# Side-chain changes in a nanobody against a DUF2007 protein

The target is a DUF2007 domain-containing protein from Flavobacteriales: MAELVTIAEFDNVNQAHVLKARLQSEGIRVYLLNENLNSILPGAFSMVKVQVDLNDSFRAMDVLYEE

The binder starts as this nanobody: ELQLVESGGGLVQAGGSLTVSCAASGFTLETATSGWSRQAPGKERELVAMISVEGLILYADTVEGRFTISRDNAKNTLYLQMNSLKPEDTAMYYCVARPRRRRRRRGEDKDYWGQGTQVTVSG

The two are predicted to dock like this:
């Protein structure tokens, strides 16, 4: 079973989906936590968590900090 | 030349503590994602701790609360402080780093690995 770790949090679900798409284009499986709650109660009330397998974390950091 | 050199491994009794070190040269650890992987005989390598360029720290569940990763930027050295050691922590411990690139290119990502330092926990 994959060991999931949170690599980023967003107060806007759209930003989480943008990162998810970037990670998926690199072949990294992505899980979003609190996506539905944030769609109803956005902002500081709930954060959308972006999670990946721990073993993908190095590649995930590369994607996250690209620029 | 980019190089990672581990040290500090050894034999320790269960419940004991040990700190392993990784000296980096040829690049600055502060600007790299770095961490520790371990491999026991007959098992796959597993990442146990990571620290990102921005300071995000991640641990495997099996070591969280017992292991502490840290970075000394003045010495360009990465540390793993291991407490409450268990026989299942026995493995070759490798320092791994991925220097940040100015521009991402697919297939050009390169992890740099040290030669490893053996940690043996007798129970």
């Amino acid at each position: 079973m994959a060991e999931l770790v949170t690599i980023a949090e967003f107060d806007n679900v759209n930003q989480a989906h943008v990162l998810k798409a970037r990670l998926q284009s690199e072949g990294i499986r992505v899980y979003l936590l609190n996506e539905n709650l944030n769609s109803i109660l956005p902002g500081a009330f709930s954060m959308v968590k972006v999670q990946v397998d721990l073993n993908d974390s190095f590649r995930a950091m590369d994607v996250l900090y690209e620029e | 030349e980019l190089q990672l050199v581990e040290s500090g491994g050894g034999l320790v009794q269960a419940g004991g503590s040990l700190t392993v070190s990784c000296a980096a040269s040829g690049f600055t650890l502060e600007t790299a994602t770095s961490g520790w992987s371990r491999q026991a005989p007959g098992k796959e390598r597993e990442l146990v701790a990571m620290i990102s360029v921005e300071g995000l720290i991640l641990y495997a569940d099996t070591v969280e609360g017992r292991f502490t990763i840290s970075r000394d930027n003045a010495k360009n050295t990465l540390y793993l402080q291991m407490n409450s050691l268990k026989p299942e922590d026995t493995a070759m411990y490798y320092c791994v780093a991925r220097p940040r690139r100015r521009r991402r290119r697919r297939g050009e990502d390169k992890d740099y690995w040290g030669q490893g330092t053996q940690v043996t926990v007798s129970g």

The site centres on a target helix bearing Phe58, Met61, Asp62 and Tyr65, flanked by strand residues and an acidic tail, Glu66 and Glu67. The nanobody meets it with its three CDR loops and part of its framework. Numbering is sequential along each chain rather than by an antibody scheme.

All structures here are computed, and outcomes are judged from the predicted interface, not measured. Each mutant is compared with the parent sequence, the best design so far.

## Asparagine in place of Tyr59

By the model, this CDR2 change leaves the nanobody about as likely to bind. Tyrosine only grazes the target's Glu3, and asparagine grazes Glu3 and Leu54, so little seems to be at stake. Tyr59 stays.

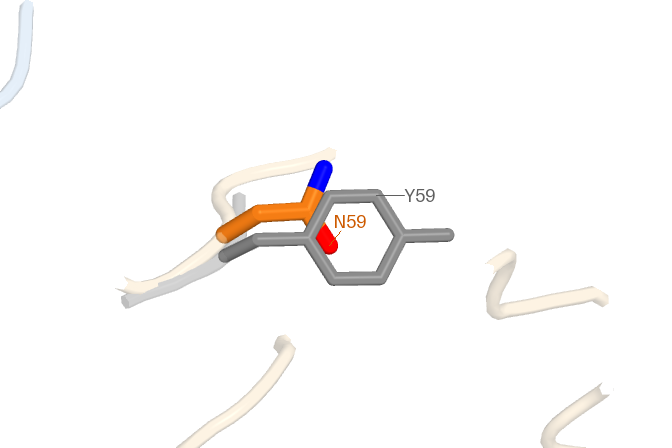
Asparagine (orange) replaces binder Tyr59 (gray), with no target residue (blue in these close-ups) near enough to draw. These views use one predicted model apiece and draw its polar contacts as dashes; only those that persist from model to model count as bonds in the text.

## Arginine in place of Met50

This CDR2 mutant is predicted to be far less likely to bind. Methionine lies against the target's Ser57, Phe58 and Met61, whereas the mutant cannot be placed reliably. Burying a charge on this largely nonpolar patch is probably costly, and Met50 is retained.

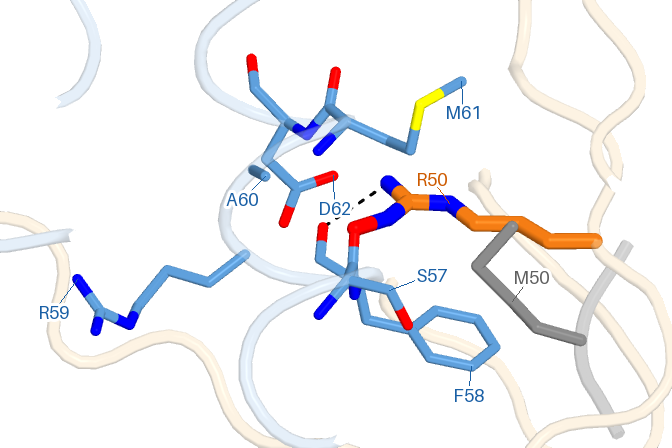
Arginine replaces binder Met50 near target Ser57, Phe58 and Met61.

## Tyrosine in place of Leu56

The model finds binding less likely with this CDR2 change, so it is dropped. Leucine rests on the target's Ile7 and Met61. A larger, rigid ring may fit poorly there, though no dependable structure is available to show it.

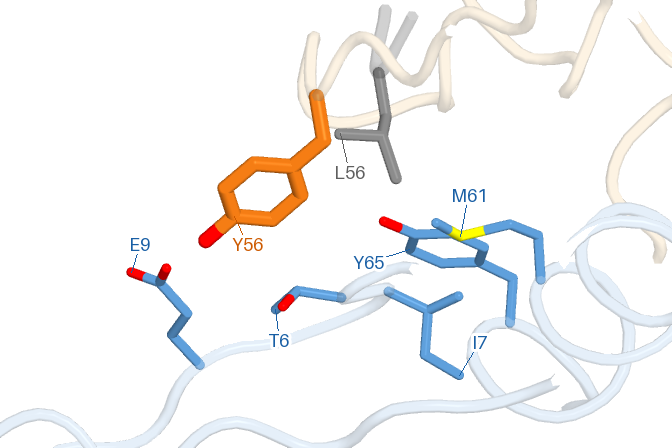
Tyrosine replaces binder Leu56 near target Ile7, Met61 and Tyr65.

## Histidine in place of Thr33

This CDR1 mutant is more likely to bind, by the model. Threonine touches only the target's Phe58. Histidine keeps that contact, reaches Met61 and hydrogen-bonds to Asp62, suggesting that a ring with polar nitrogens suits this boundary between nonpolar and acidic surface. Elsewhere, binder Leu47 gains a backbone hydrogen bond to target Asn55, while binder Met50 loses contact with Met61. His33 joins the parent sequence.

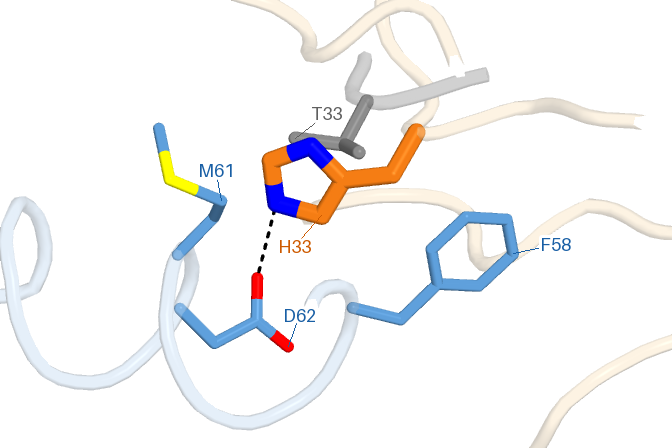
Histidine replaces binder Thr33 beside target Phe58, Met61 and Asp62.

## Valine in place of His33

Valine at the same position makes binding far less likely in the prediction, and no convincing complex emerges. Short and nonpolar, it cannot supply histidine's hydrogen bond to target Asp62 and probably covers less of Phe58 and Met61. His33 remains.

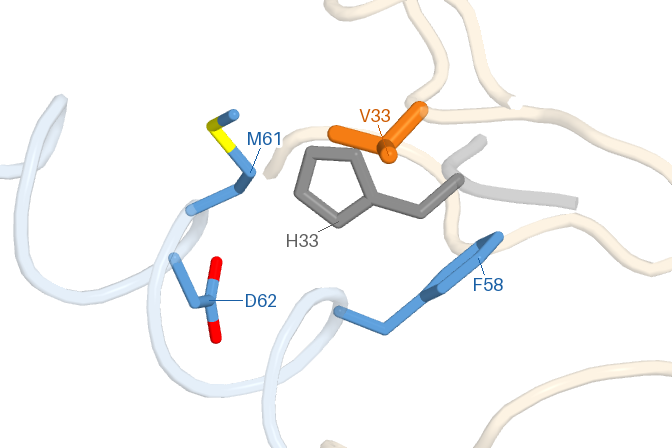
Valine replaces binder His33 beside target Phe58, Met61 and Asp62.

## Tryptophan in place of Glu54

The model rates this CDR2 mutant less likely to bind, and it is set aside. Glutamate leans on the target's Tyr65, while tryptophan spreads across Met61, Leu64 and Tyr65. The contacts do not explain the decline, a reminder that covering more surface need not help.

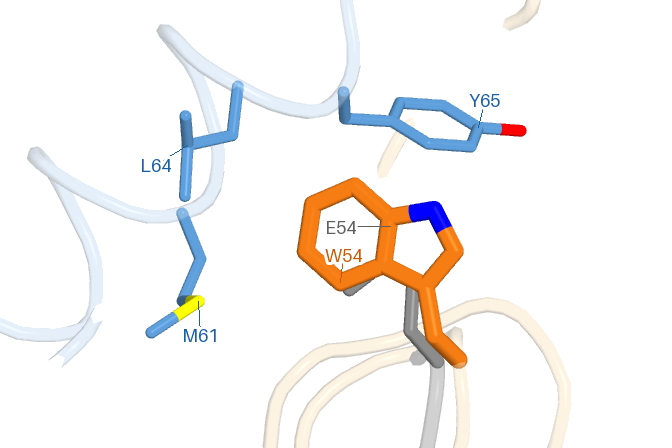
Tryptophan replaces binder Glu54 near target Met61, Leu64 and Tyr65.

## Phenylalanine in place of Arg98

With this CDR3 change, binding is predicted to be far less likely. Arginine lies along the target's Phe58 and forms a salt bridge with Asp62. The mutant has no trustworthy placement, plausibly because phenylalanine offers packing but no partner for the acid. Arg98 is kept.

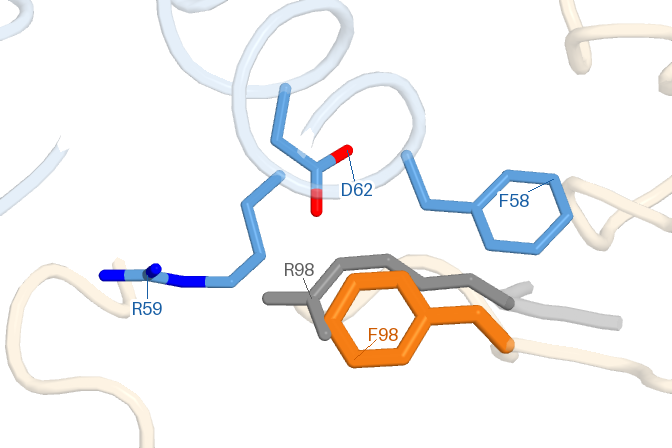
Phenylalanine replaces binder Arg98 near target Phe58, Arg59 and Asp62.

## Asparagine in place of Thr31, arginine in place of Glu54

Together, these changes make the nanobody more likely to bind, by the model. Position 31 in CDR1 has no lasting target contact either way. Arg54 still rests on the target's Tyr65 and adds a salt bridge to Glu67, while binder His33 and Ser52 gain contacts with Tyr65, including a hydrogen bond from the serine. A positive charge near the acidic tail is a plausible cause, although the pair does not isolate it. Both changes are carried forward.

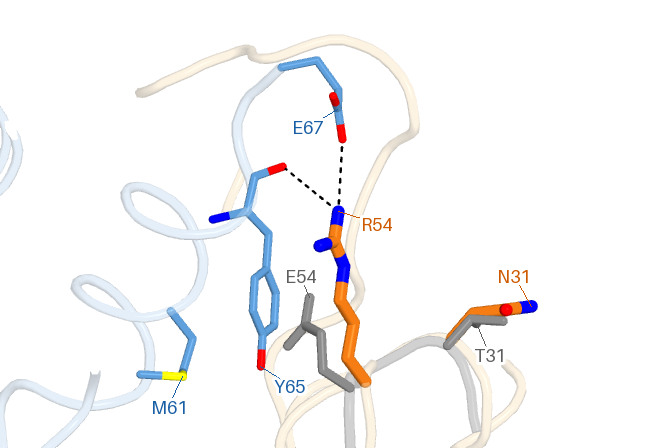
Asparagine and arginine replace binder Thr31 and Glu54, shown with target Met61, Tyr65 and Glu67.

## Phenylalanine in place of Ser34, tyrosine in place of Met50

This double mutant is computed to be far less likely to bind, and neither change is kept. Ser34 in CDR1 only brushes the target's Phe58, while Met50 sits against Ser57 and Phe58. Two added rings may crowd that spot, but no reliable complex shows whether either is responsible.

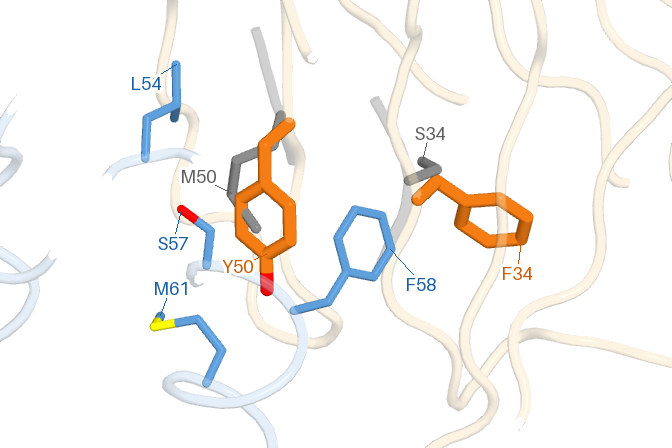
Phenylalanine and tyrosine replace binder Ser34 and Met50 near target Ser57 and Phe58.

## Glutamate in place of Arg54, serine in place of Arg106

Binding becomes far less likely with this pair, according to the model. Glu54 still touches the target's Tyr65 but has no salt bridge to Glu67, and binder Ser52 and Val53 lose their hold on Tyr65. Position 106 in CDR3 makes no consistent contact before or after. Both changes remove positive charge, which may matter against an acidic site. The parent sequence keeps both arginines.

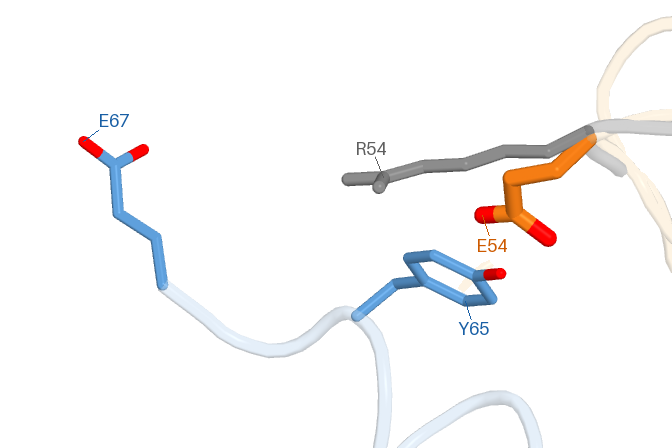
Glutamate replaces binder Arg54 near target Tyr65 and Glu67.

## Leucine in place of Gly35

The model judges this CDR1 mutant far less likely to bind and cannot settle on its position. Glycine barely meets the target's Phe58, but having no side chain may leave room for that ring, room that leucine would fill. Gly35 stays.

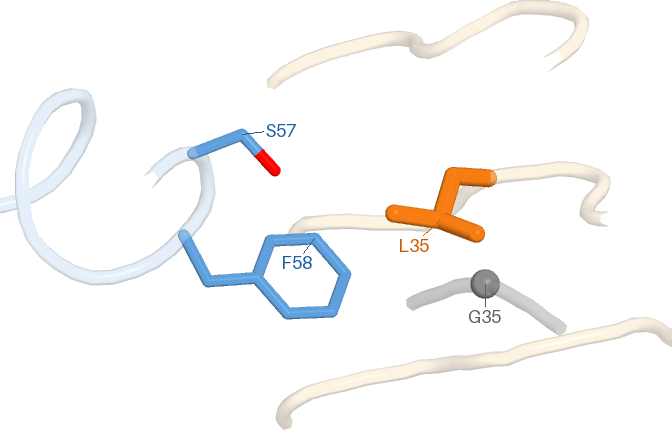
Leucine replaces binder Gly35 near target Ser57 and Phe58.

## Serine in place of Leu56

The predicted likelihood of binding is essentially unchanged by this CDR2 change, so Leu56 remains. Leucine presses on the target's Met61, whereas serine only skims Met61 and Tyr65. Taken with the tyrosine mutant, this suggests that the position tolerates losing bulk better than gaining it.

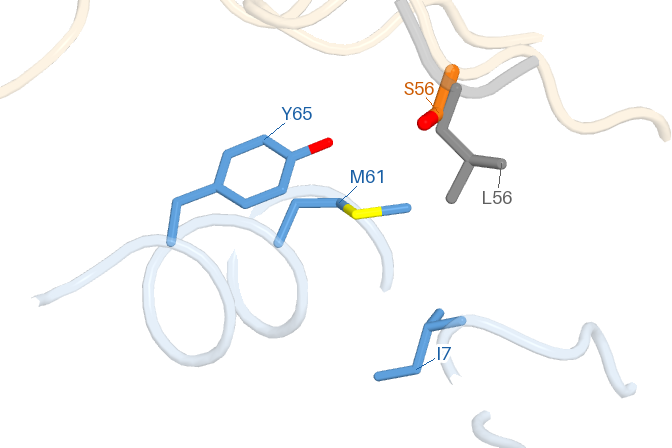
Serine replaces binder Leu56 near target Ile7, Met61 and Tyr65.

## Tyrosine in place of Val96, asparagine in place of Asp111

These CDR3 changes leave the nanobody far less likely to bind, by the model, and both are discarded. Val96 sits against the target's Phe58, which Asp111 scarcely reaches. Tyrosine may be too large here, but the mutant's placement is uncertain and the two effects cannot be separated.

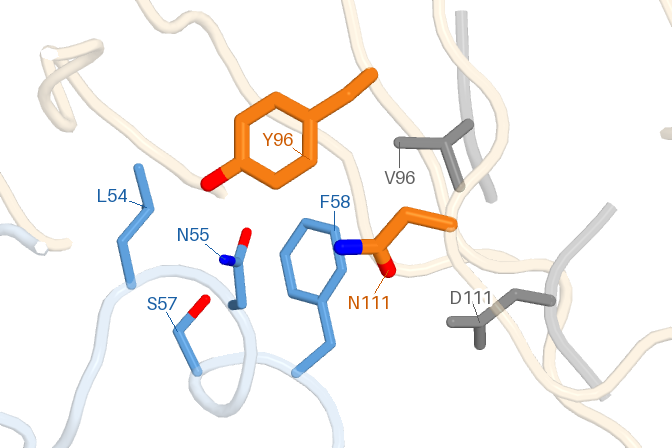
Tyrosine and asparagine replace binder Val96 and Asp111 near target Leu54, Asn55 and Phe58.

## Phenylalanine in place of Ser34, alanine in place of Val53

In the prediction, this mutant is far less likely to bind. Position 34 still only brushes the target's Phe58, and alanine in CDR2 gives up valine's contact with Tyr65. Other contacts shift: binder His33 leaves Phe58, while binder Leu47 meets that ring but loses its hydrogen bond to target Asn55. Either change could be unsettling the fit, and neither is adopted.

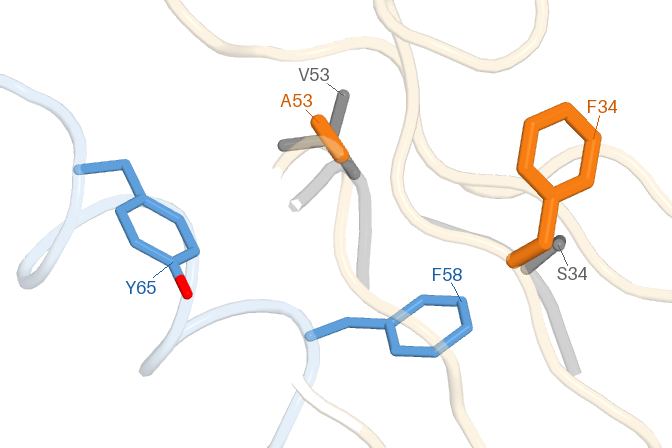
Phenylalanine and alanine replace binder Ser34 and Val53, shown with target Phe58 and Tyr65.

## Phenylalanine in place of Arg100

The model finds this CDR3 mutant more likely to bind. Arginine hydrogen-bonds to the backbone of target Tyr65, whereas phenylalanine lies against Asp62 and Tyr65. Binder Arg102 also gains a backbone-to-backbone hydrogen bond with target Glu67, and binder Arg104 meets Asp62, so the ring may help seat the whole loop. Phe100 enters the parent sequence.

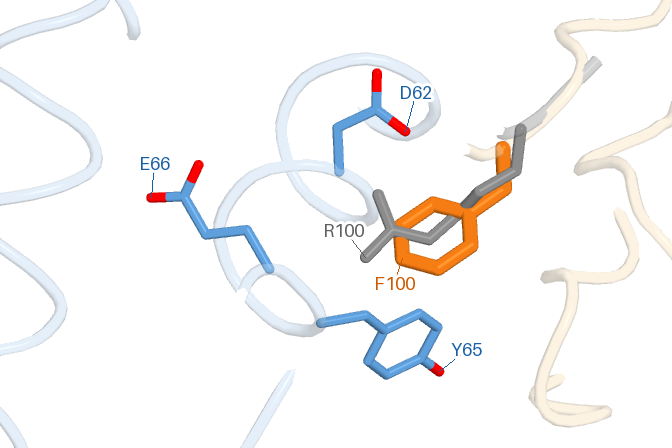
Phenylalanine replaces binder Arg100 near target Asp62, Tyr65 and Glu66.

## Leucine in place of Arg106

This CDR3 mutant is about as likely to bind as the parent sequence, by the model. Neither side chain holds a steady target contact. The charge appears dispensable here, which points toward position 54 as the cause of the decline when both arginines are replaced. Arg106 stays.

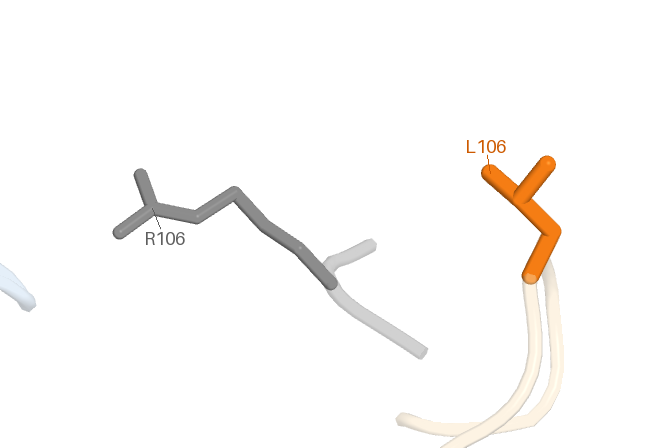
Leucine replaces binder Arg106, with the old binder overlaid on the new pose and no target residue near enough to draw.

## Isoleucine in place of His33, tyrosine in place of Phe100

With these changes, binding is computed to be far less likely, and no clear complex forms. His33 contacts the target's Phe58, Met61 and Tyr65 and hydrogen-bonds to Asp62, while Phe100 covers Asp62 and Tyr65. Isoleucine, like valine, lacks histidine's ring and polar atoms, though tyrosine's added hydroxyl could also contribute. Neither change is kept.

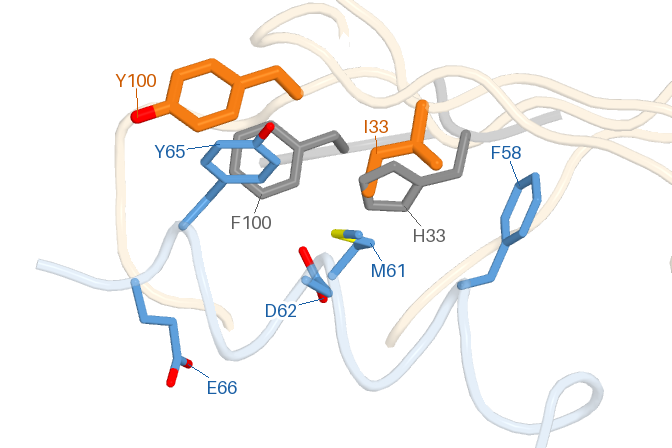
Isoleucine and tyrosine replace binder His33 and Phe100 near target Phe58, Asp62 and Tyr65.

## The resulting nanobody

The best design carries Asn31, His33, Arg54 and Phe100. By the model, it is far more likely to bind than the starting nanobody, and its interface is predicted with moderate confidence.

Its sequence is: ELQLVESGGGLVQAGGSLTVSCAASGFTLENAHSGWSRQAPGKERELVAMISVRGLILYADTVEGRFTISRDNAKNTLYLQMNSLKPEDTAMYYCVARPFRRRRRRGEDKDYWGQGTQVTVSG

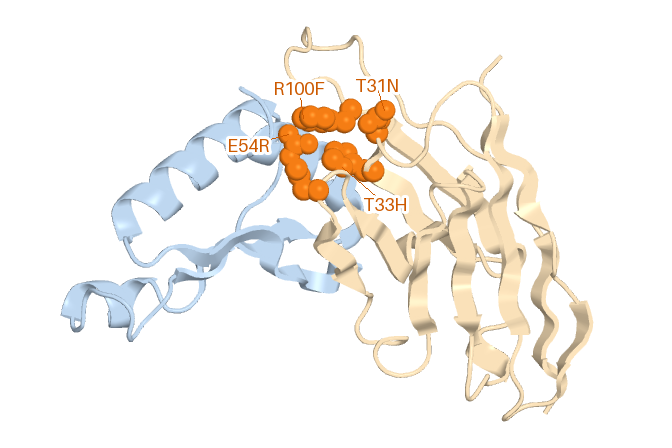
The whole complex shows the target in pale blue, the binder in pale orange and the side chains that differ from the start as orange spheres.

## What this target wants from a binder

Around the target's Phe58, the predictions favor moderately sized nonpolar side chains, binder Met50 and Val96, with glycine at position 35. Target Asp62 is best served by polar partners that also pack: binder His33 for a hydrogen bond and Arg98 for a salt bridge. Target Tyr65 is met by binder Ser52, Val53, Arg54 and the aromatic Phe100.

Positive charge appears favored near the acidic tail, although the pairings shift. In the best design, target Glu67 forms salt bridges with binder Arg102 and Arg103 rather than Arg54, and target Glu66 pairs with binder Arg104.

On the binder, the predictions argue against arginine at 50, leucine at 35, valine at 33, phenylalanine at 98, and large rings at 54 or 56. New rings at 34, 50 and 96 also look risky, though they appear only in paired changes.